A histidine on a helix of the target, a bacterial Hg(II)-responsive transcriptional regulator, is the landmark of this site: the starting nanobody reaches it from CDR1, CDR2 and the framework at once. The structures and binding changes described here all come from computation, not experiment.

Target: MRISDLEAATGVGRHALRYYEREGLLGEIPRGHNNYRDYPQSLTKQVKLLRGMQSLGFSLAEIREVLESLRARGIDCADGARLVADKRARVEQQIRDLRNVSRLLRAEQLRLEDSARQHGRLAD

Starting nanobody: QVQLVESGGGLVQAGGSLRLSCAASGRTDDIDITGWFRQAQGKEREFVATINFILEATYYTNSVKGRFTISRDDATNTVYLQMNSLKPEDTAIYYCAAKEYDPNNPFDVEGPYDYWGQGTQVTVSS

Backbone model:
Amino acid sequence: MRISDLEAATGVGRHALRYYEREGLLGEIPRGHNNYRDYPQSLTKQVKLLRGMQSLGFSLAEIREVLESLRARGIDCADGARLVADKRARVEQQIRDLRNVSRLLRAEQLRLEDSARQHGRLAD
Amino acid sequence: QVQLVESGGGLVQAGGSLRLSCAASGRTDDIDITGWFRQAQGKEREFVATINFILEATYYTNSVKGRFTISRDDATNTVYLQMNSLKPEDTAIYYCAAKEYDPNNPFDVEGPYDYWGQGTQVTVSS
């Protein structure tokens, strides 16, 4: 199928599709009769999976690993649930880390503001 | 090499609307993210809105949410900023900026942009 057919079937715009192809996430794309790309029908489900994982914050490296595993042996629902749970745990840890940094920054901001007031008064 | 040209700025009364345009030319295949920044007189340049062509997502600074809409026309390589319910505080020079998508920082909307337009003045009178 042509890129416009893949857009229609997946709801993913051609800029994003060409980016995925450029990153090697779609596998080899055969050339058709007029040397146009002939996207396999199987890419419809793979692109939907790819977009879903990307929307959940999976990196391209993580997505590539999953797509390679899917092509080699398949992935059952238990594997999918574990993958999502592991990603969620990493995201929750990142949230905790960022919250801690925010608290440290606020404490440092208050310390510097207090120091500026004290030194400003003394310099007068 | 990418060139960005802003247009659509001008003078408008508070509560009015303007639509800014950012037309890209040159090597546009490498443009994955386009954003709008603004700089009021005597202030630092600040983030306004961005559209990510890879994630197909938009992001806004809090002060413009619900009033401003960023959109893209793939056919013309043009990104728009529709600005509604304008306030005097929106008065600034508005800059279009563009960069490539970084998969290691997929949600970074304020990081360094590689290409910048010349800016267009928006003035909102009270």

Numbering runs sequentially along each chain, without an antibody scheme. That histidine is H15. Every substitution is in the nanobody, and each mutant is built on and compared with the reference, the best design so far.

## Mutant 1: positions 32 and 56

The first mutant is D32→I + E56→W. In CDR1, D32 hydrogen-bonds to the target's H15 and forms a salt bridge with R22. In CDR2, E56 hydrogen-bonds to the target's G13 backbone and lies against R51, pairing with its charge.

This mutant scores below the reference and has no reliable binding pose. Hydrophobic replacements probably leave the target's arginines without their partners, though the two effects cannot be separated.

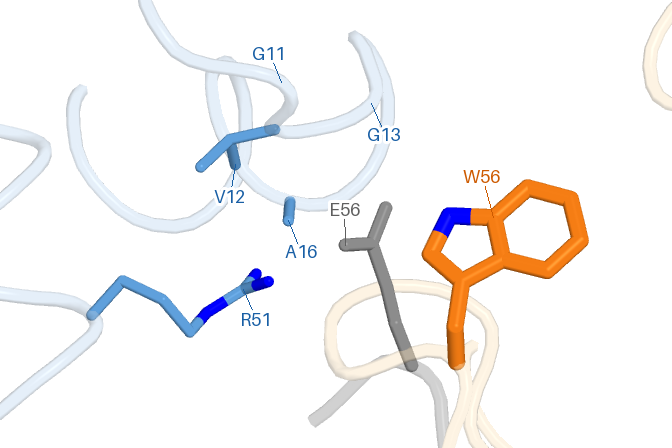
E56→W overlaid on the reference pose near target G13 and R51, with the old side chain gray, the new one orange and target residues blue. In every panel, a dashed line is a polar contact in that particular model; the discussion ignores those that don't recur across predictions.

## Mutant 2: positions 33, 34 and 101

Next is I33→V + T34→V + Y101→F. The two CDR1 residues make no consistent target contact, while Y101 in CDR3 rests against the target's Y19.

The combination is predicted to be deleterious, and its placement is uncertain. The contacts do not explain why; positions 33 and 34 may help support the loop's shape.

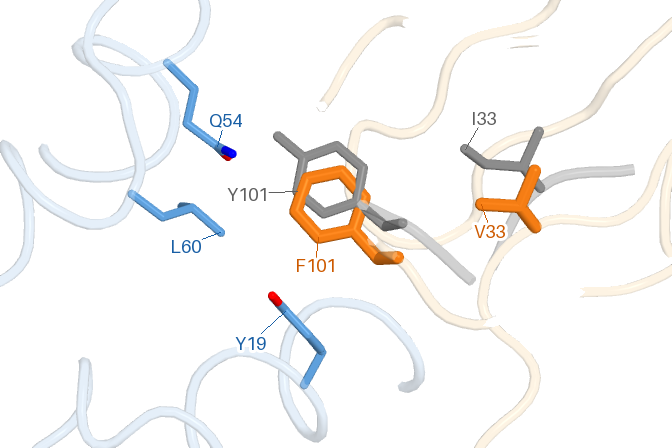
Y101→F and I33→V, shown with target Y19, Q54 and L60.

## Mutant 3: positions 32, 53 and 56

D32→L + F53→H + E56→L changes the acids that pair with the target's R22 and R51, along with F53, the CDR2 ring lying against target H15.

The result is a predicted loss, with no dependable pose. Leucine can form neither salt bridges nor side-chain hydrogen bonds, a plausible cause, although H53 may contribute too.

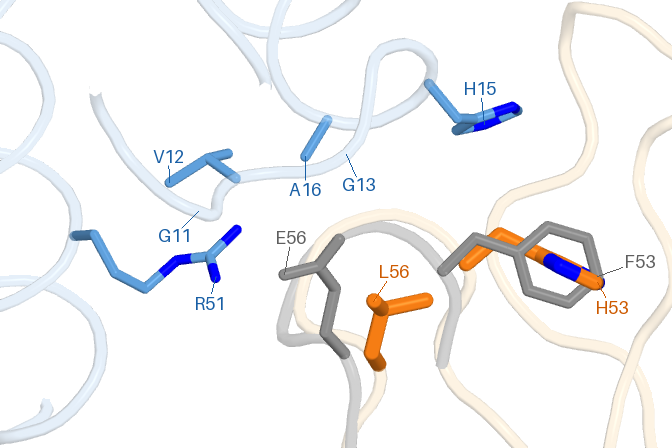
E56→L and F53→H overlaid on the reference pose near target G13, H15 and R51.

## Mutant 4: positions 30 and 54

In D30→H + I54→V, the CDR1 aspartate has no persistent contact to give up. I54, in CDR2, touches the target's Y19 and hydrogen-bonds to R51 through its own backbone.

This is a better predicted binder, and it becomes the reference. V54 keeps the isoleucine's contacts, while H30 settles against target R22. That arginine also gains a hydrogen bond from the backbone of nanobody D29 and a salt bridge with nanobody E100. Removing one charge from an acidic loop may let these groups gather around R22, but neither substitution is tested alone.

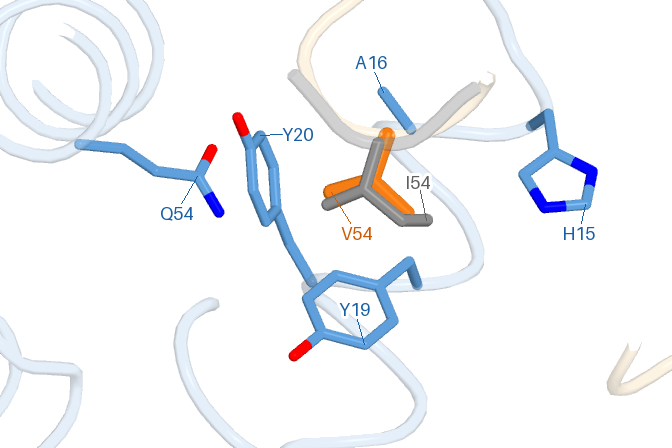
I54→V, shown with target H15, A16, Y19, Y20 and Q54.

## Mutant 5: positions 55 and 107

L55→F + F107→N alters a CDR2 leucine that leans on the target's Q54 and a CDR3 ring that covers the target's G57.

The pair scores below the reference and cannot be placed reliably. Phenylalanine may be too bulky beside Q54, or asparagine may suit CDR3 poorly.

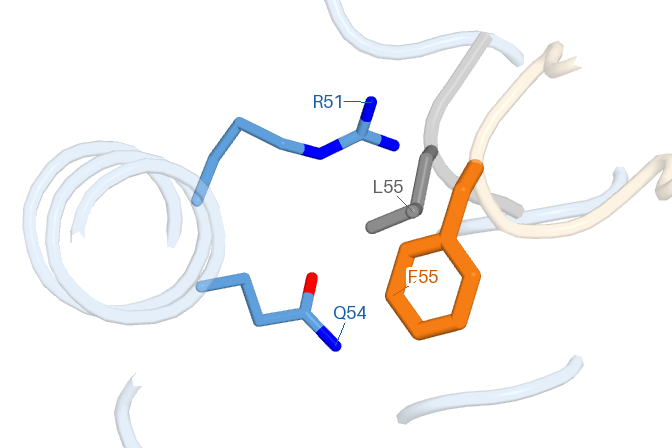
L55→F, shown with target R51 and Q54.

## Mutant 6: positions 56 and 101

Here the substitutions are E56→W + Y101→R. E56 bonds to the target's G13 backbone and R51. Y101 sits against target Y19 and, in this reference, also hydrogen-bonds to Q54.

A large predicted loss follows, and the pose is uncertain. Removing an acid and adding a base probably works against a site rich in arginine.

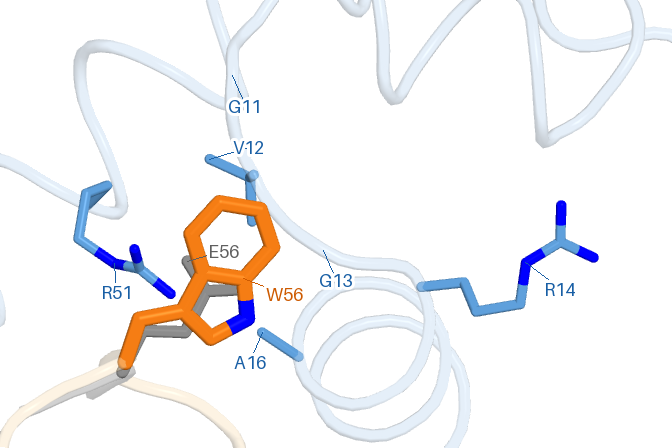
E56→W overlaid on the reference pose near target G13, R14 and R51.

## Mutant 7: positions 32 and 53

D32→W + F53→L replaces two neighbors of the target's H15: the aspartate that hydrogen-bonds to it and pairs with R22, and the ring that rests on it.

This mutant scores far below the reference, without a trustworthy pose. Tryptophan is large and uncharged, so it likely fits badly between those two polar residues. The share due to L53 is unknown.

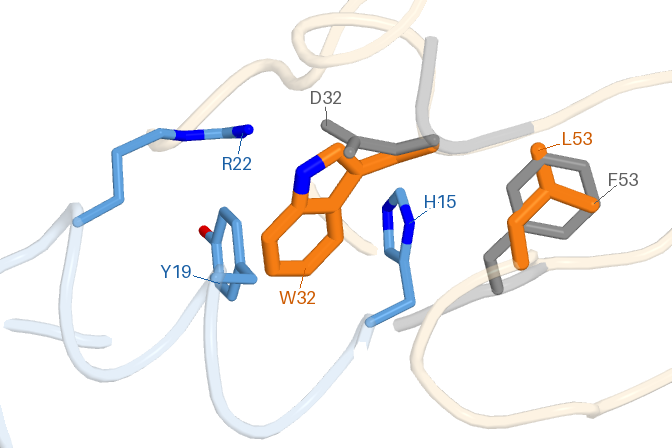
D32→W and F53→L overlaid on the reference pose near target H15, Y19 and R22.

## Mutant 8: positions 54, 101 and 103

Now comes V54→A + Y101→E + P103→S. The side chains of V54 and Y101 both touch the target's Y19, Y101 also bonds to Q54, and P103 meets target L60.

It is a much poorer predicted binder, with no clear placement. Each replacement is smaller or more polar, which probably strips hydrophobic cover from Y19 and L60.

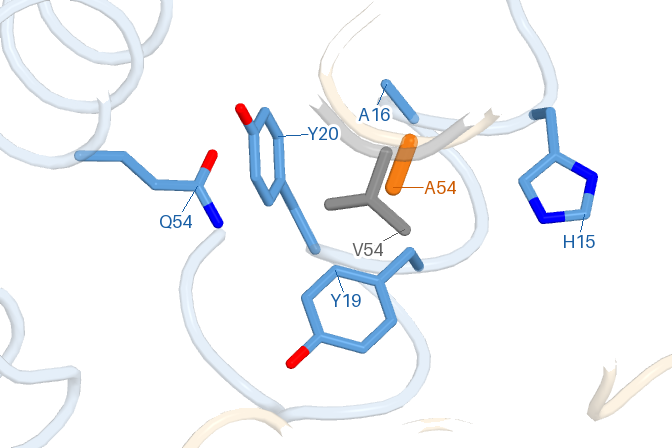
V54→A overlaid on the reference pose near target Y19, Y20 and Q54.

## Mutant 9: positions 53 and 55

F53→M + L55→I changes the CDR2 residues resting on the target's H15 and Q54, respectively.

The pair is predicted to be neutral, so the reference stays. M53 still touches H15, and I55 still touches Q54. Nonpolar contact seems sufficient here, with no need for a ring at 53.

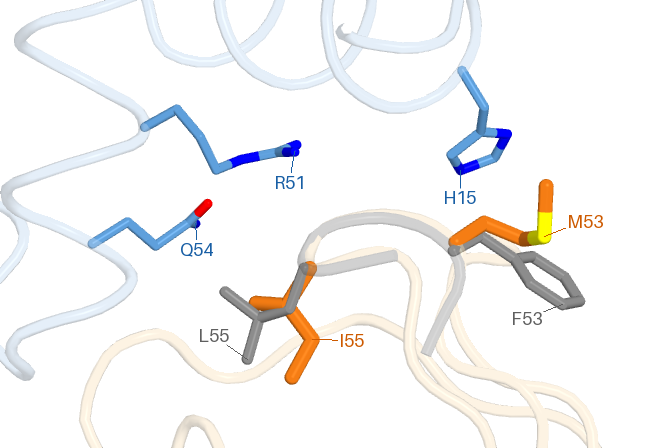
F53→M and L55→I, shown with target H15, R51 and Q54.

## Mutant 10: positions 32, 56 and 101

D32→N + E56→W + Y101→F involves the partners of target H15 and R22, of G13 and R51, and of Y19 and Q54, in that order.

The combination is predicted to be strongly deleterious, and no convincing pose emerges. Asparagine keeps aspartate's shape and can hydrogen-bond, but lacks its charge. Both acids are gone again, the likeliest explanation, though the bulk of W56 could also matter.

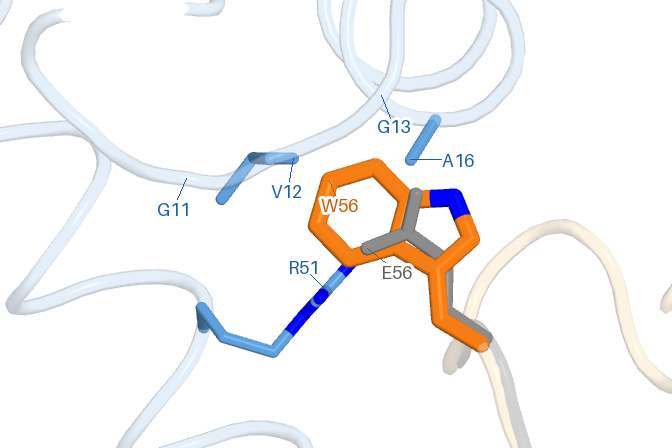
E56→W overlaid on the reference pose near target G13, A16 and R51.

## Mutant 11: positions 104 and 107

N104→D + F107→H lies wholly in CDR3. N104 has no regular partner on the target, and F107 covers target G57.

This mutant scores above the reference and replaces it. Neither new residue holds a lasting contact, so the contacts leave the predicted gain unexplained. The ring on G57 appears dispensable, which casts more suspicion on F55 in mutant 5.

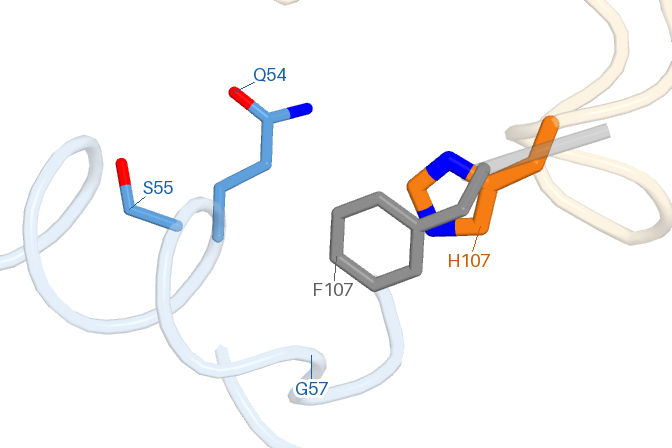
F107→H, shown with target Q54, S55 and G57.

## Mutant 12: positions 29 and 30

D29→W + H30→E changes two neighbors of the target's R22. D29 bonds to it through the backbone, and H30 lies against it.

The outcome is a predicted loss. W29 keeps the backbone bond, which needs no particular side chain. E30 makes no stable contact, however, and nanobody E100 loses its salt bridge to R22. An acid at 30 may disturb that arrangement, though W29 is not ruled out.

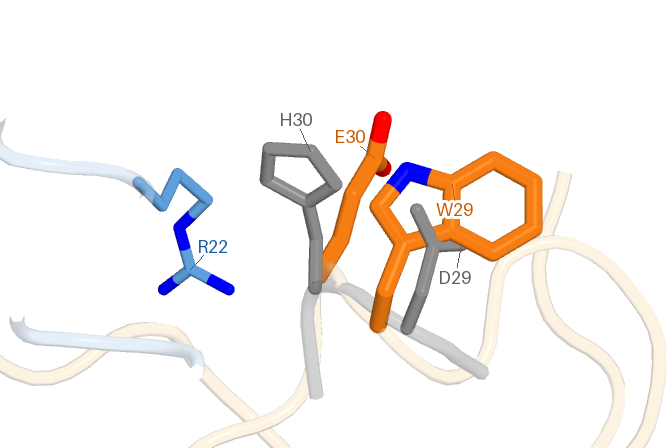
D29→W and H30→E, shown with target R22.

## Mutant 13: positions 30 and 113

H30→D + Y113→F restores the starting residue at the position touching target R22, and alters a CDR3 tyrosine with no consistent target contact.

This is a poorer predicted binder. D30 only grazes R22, F113 stays out of contact, and the E100 salt bridge disappears again. That bridge is missing whenever position 30 is acidic, suggesting that histidine helps organize the contacts around R22.

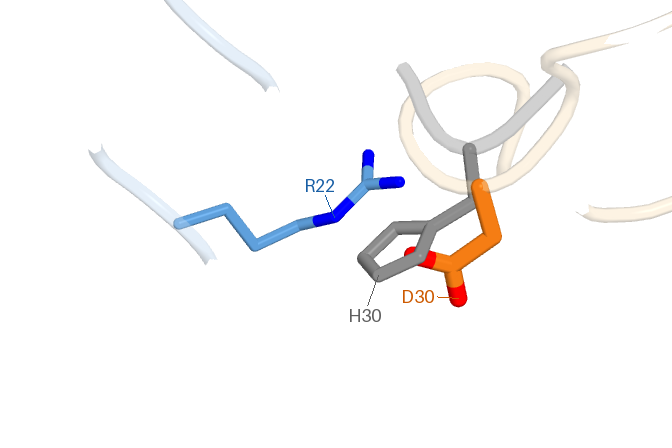
H30→D, shown with target R22.

## Mutant 14: positions 32 and 55

D32→S + L55→F replaces the acid bonded to the target's H15 and R22, plus the leucine against target Q54.

The predicted loss is large, and the pose is unresolved. Serine is short and uncharged, so it probably cannot link H15 and R22. F55 also appears in mutant 5 and may add to the cost.

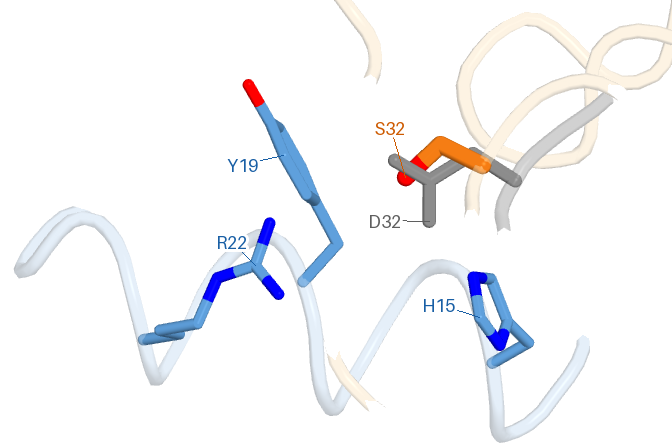
D32→S, shown with target H15, Y19 and R22.

## Mutant 15: positions 101, 103 and 106

Y101→L + P103→Y + P106→A reworks CDR3. In the current reference, Y101 touches the target's Y19, P103 touches L60, and P106 has no steady partner.

The trio is predicted to be beneficial and becomes the reference. L101 stays on Y19, so tyrosine is not essential there. Y103 reaches both L60 and I63, while A106 makes no lasting contact. Elsewhere, nanobody D32 now touches target Y19, V54 reaches Y20, and D104 meets S59. Broader hydrophobic coverage is a likely reason, although no single substitution can be credited.

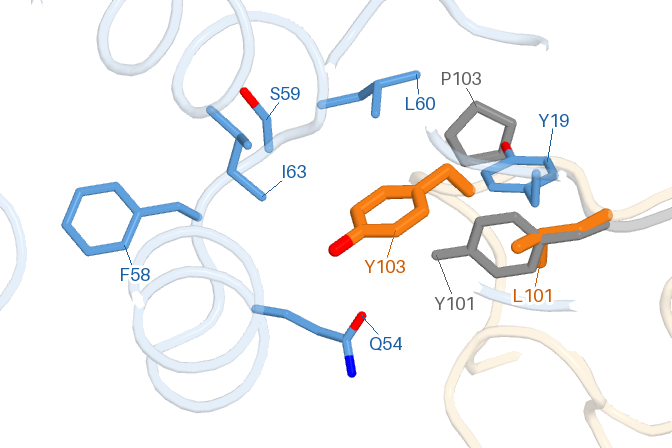
P103→Y and Y101→L, shown with target Y19, L60, I63 and their neighbors.

## What the target wants

The best design is mutant 15, carrying D30→H + I54→V + Y101→L + P103→Y + N104→D + P106→A + F107→H. It is a far better predicted binder than the start, and its modelled interface is moderately confident.

Final nanobody: QVQLVESGGGLVQAGGSLRLSCAASGRTDHIDITGWFRQAQGKEREFVATINFVLEATYYTNSVKGRFTISRDDATNTVYLQMNSLKPEDTAIYYCAAKELDYDNAHDVEGPYDYWGQGTQVTVSS

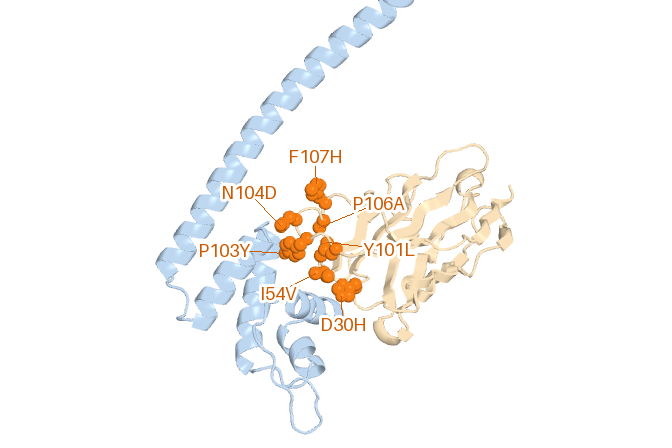
The final complex, with the target pale blue, the nanobody pale orange and the side chains that differ from the start as orange spheres.

The predictions favor acids at nanobody positions 32 and 56, facing the target's H15 and R22, and G13 and R51, respectively. Every mutant lacking either scores lower, though always with other substitutions present. Around R22 they also favor histidine at 30, which accompanies the salt bridge from E100. Target H15 is further held by the nanobody's I31 backbone and framework R72, neither of which is varied.

The remaining positions mainly call for nonpolar contact: phenylalanine or methionine at 53 against target H15, valine at 54 against Y19 and Y20, leucine or isoleucine at 55 against Q54, leucine at 101 against Y19, and tyrosine at 103 across L60 and I63. D104 and H107 are favored as a pair, for unclear reasons.

The predictions argue against neutralizing 32 or 56 and against an acid at 30. More tentatively, they disfavor phenylalanine at 55, a charge at 101, and small side chains at 54 and 103.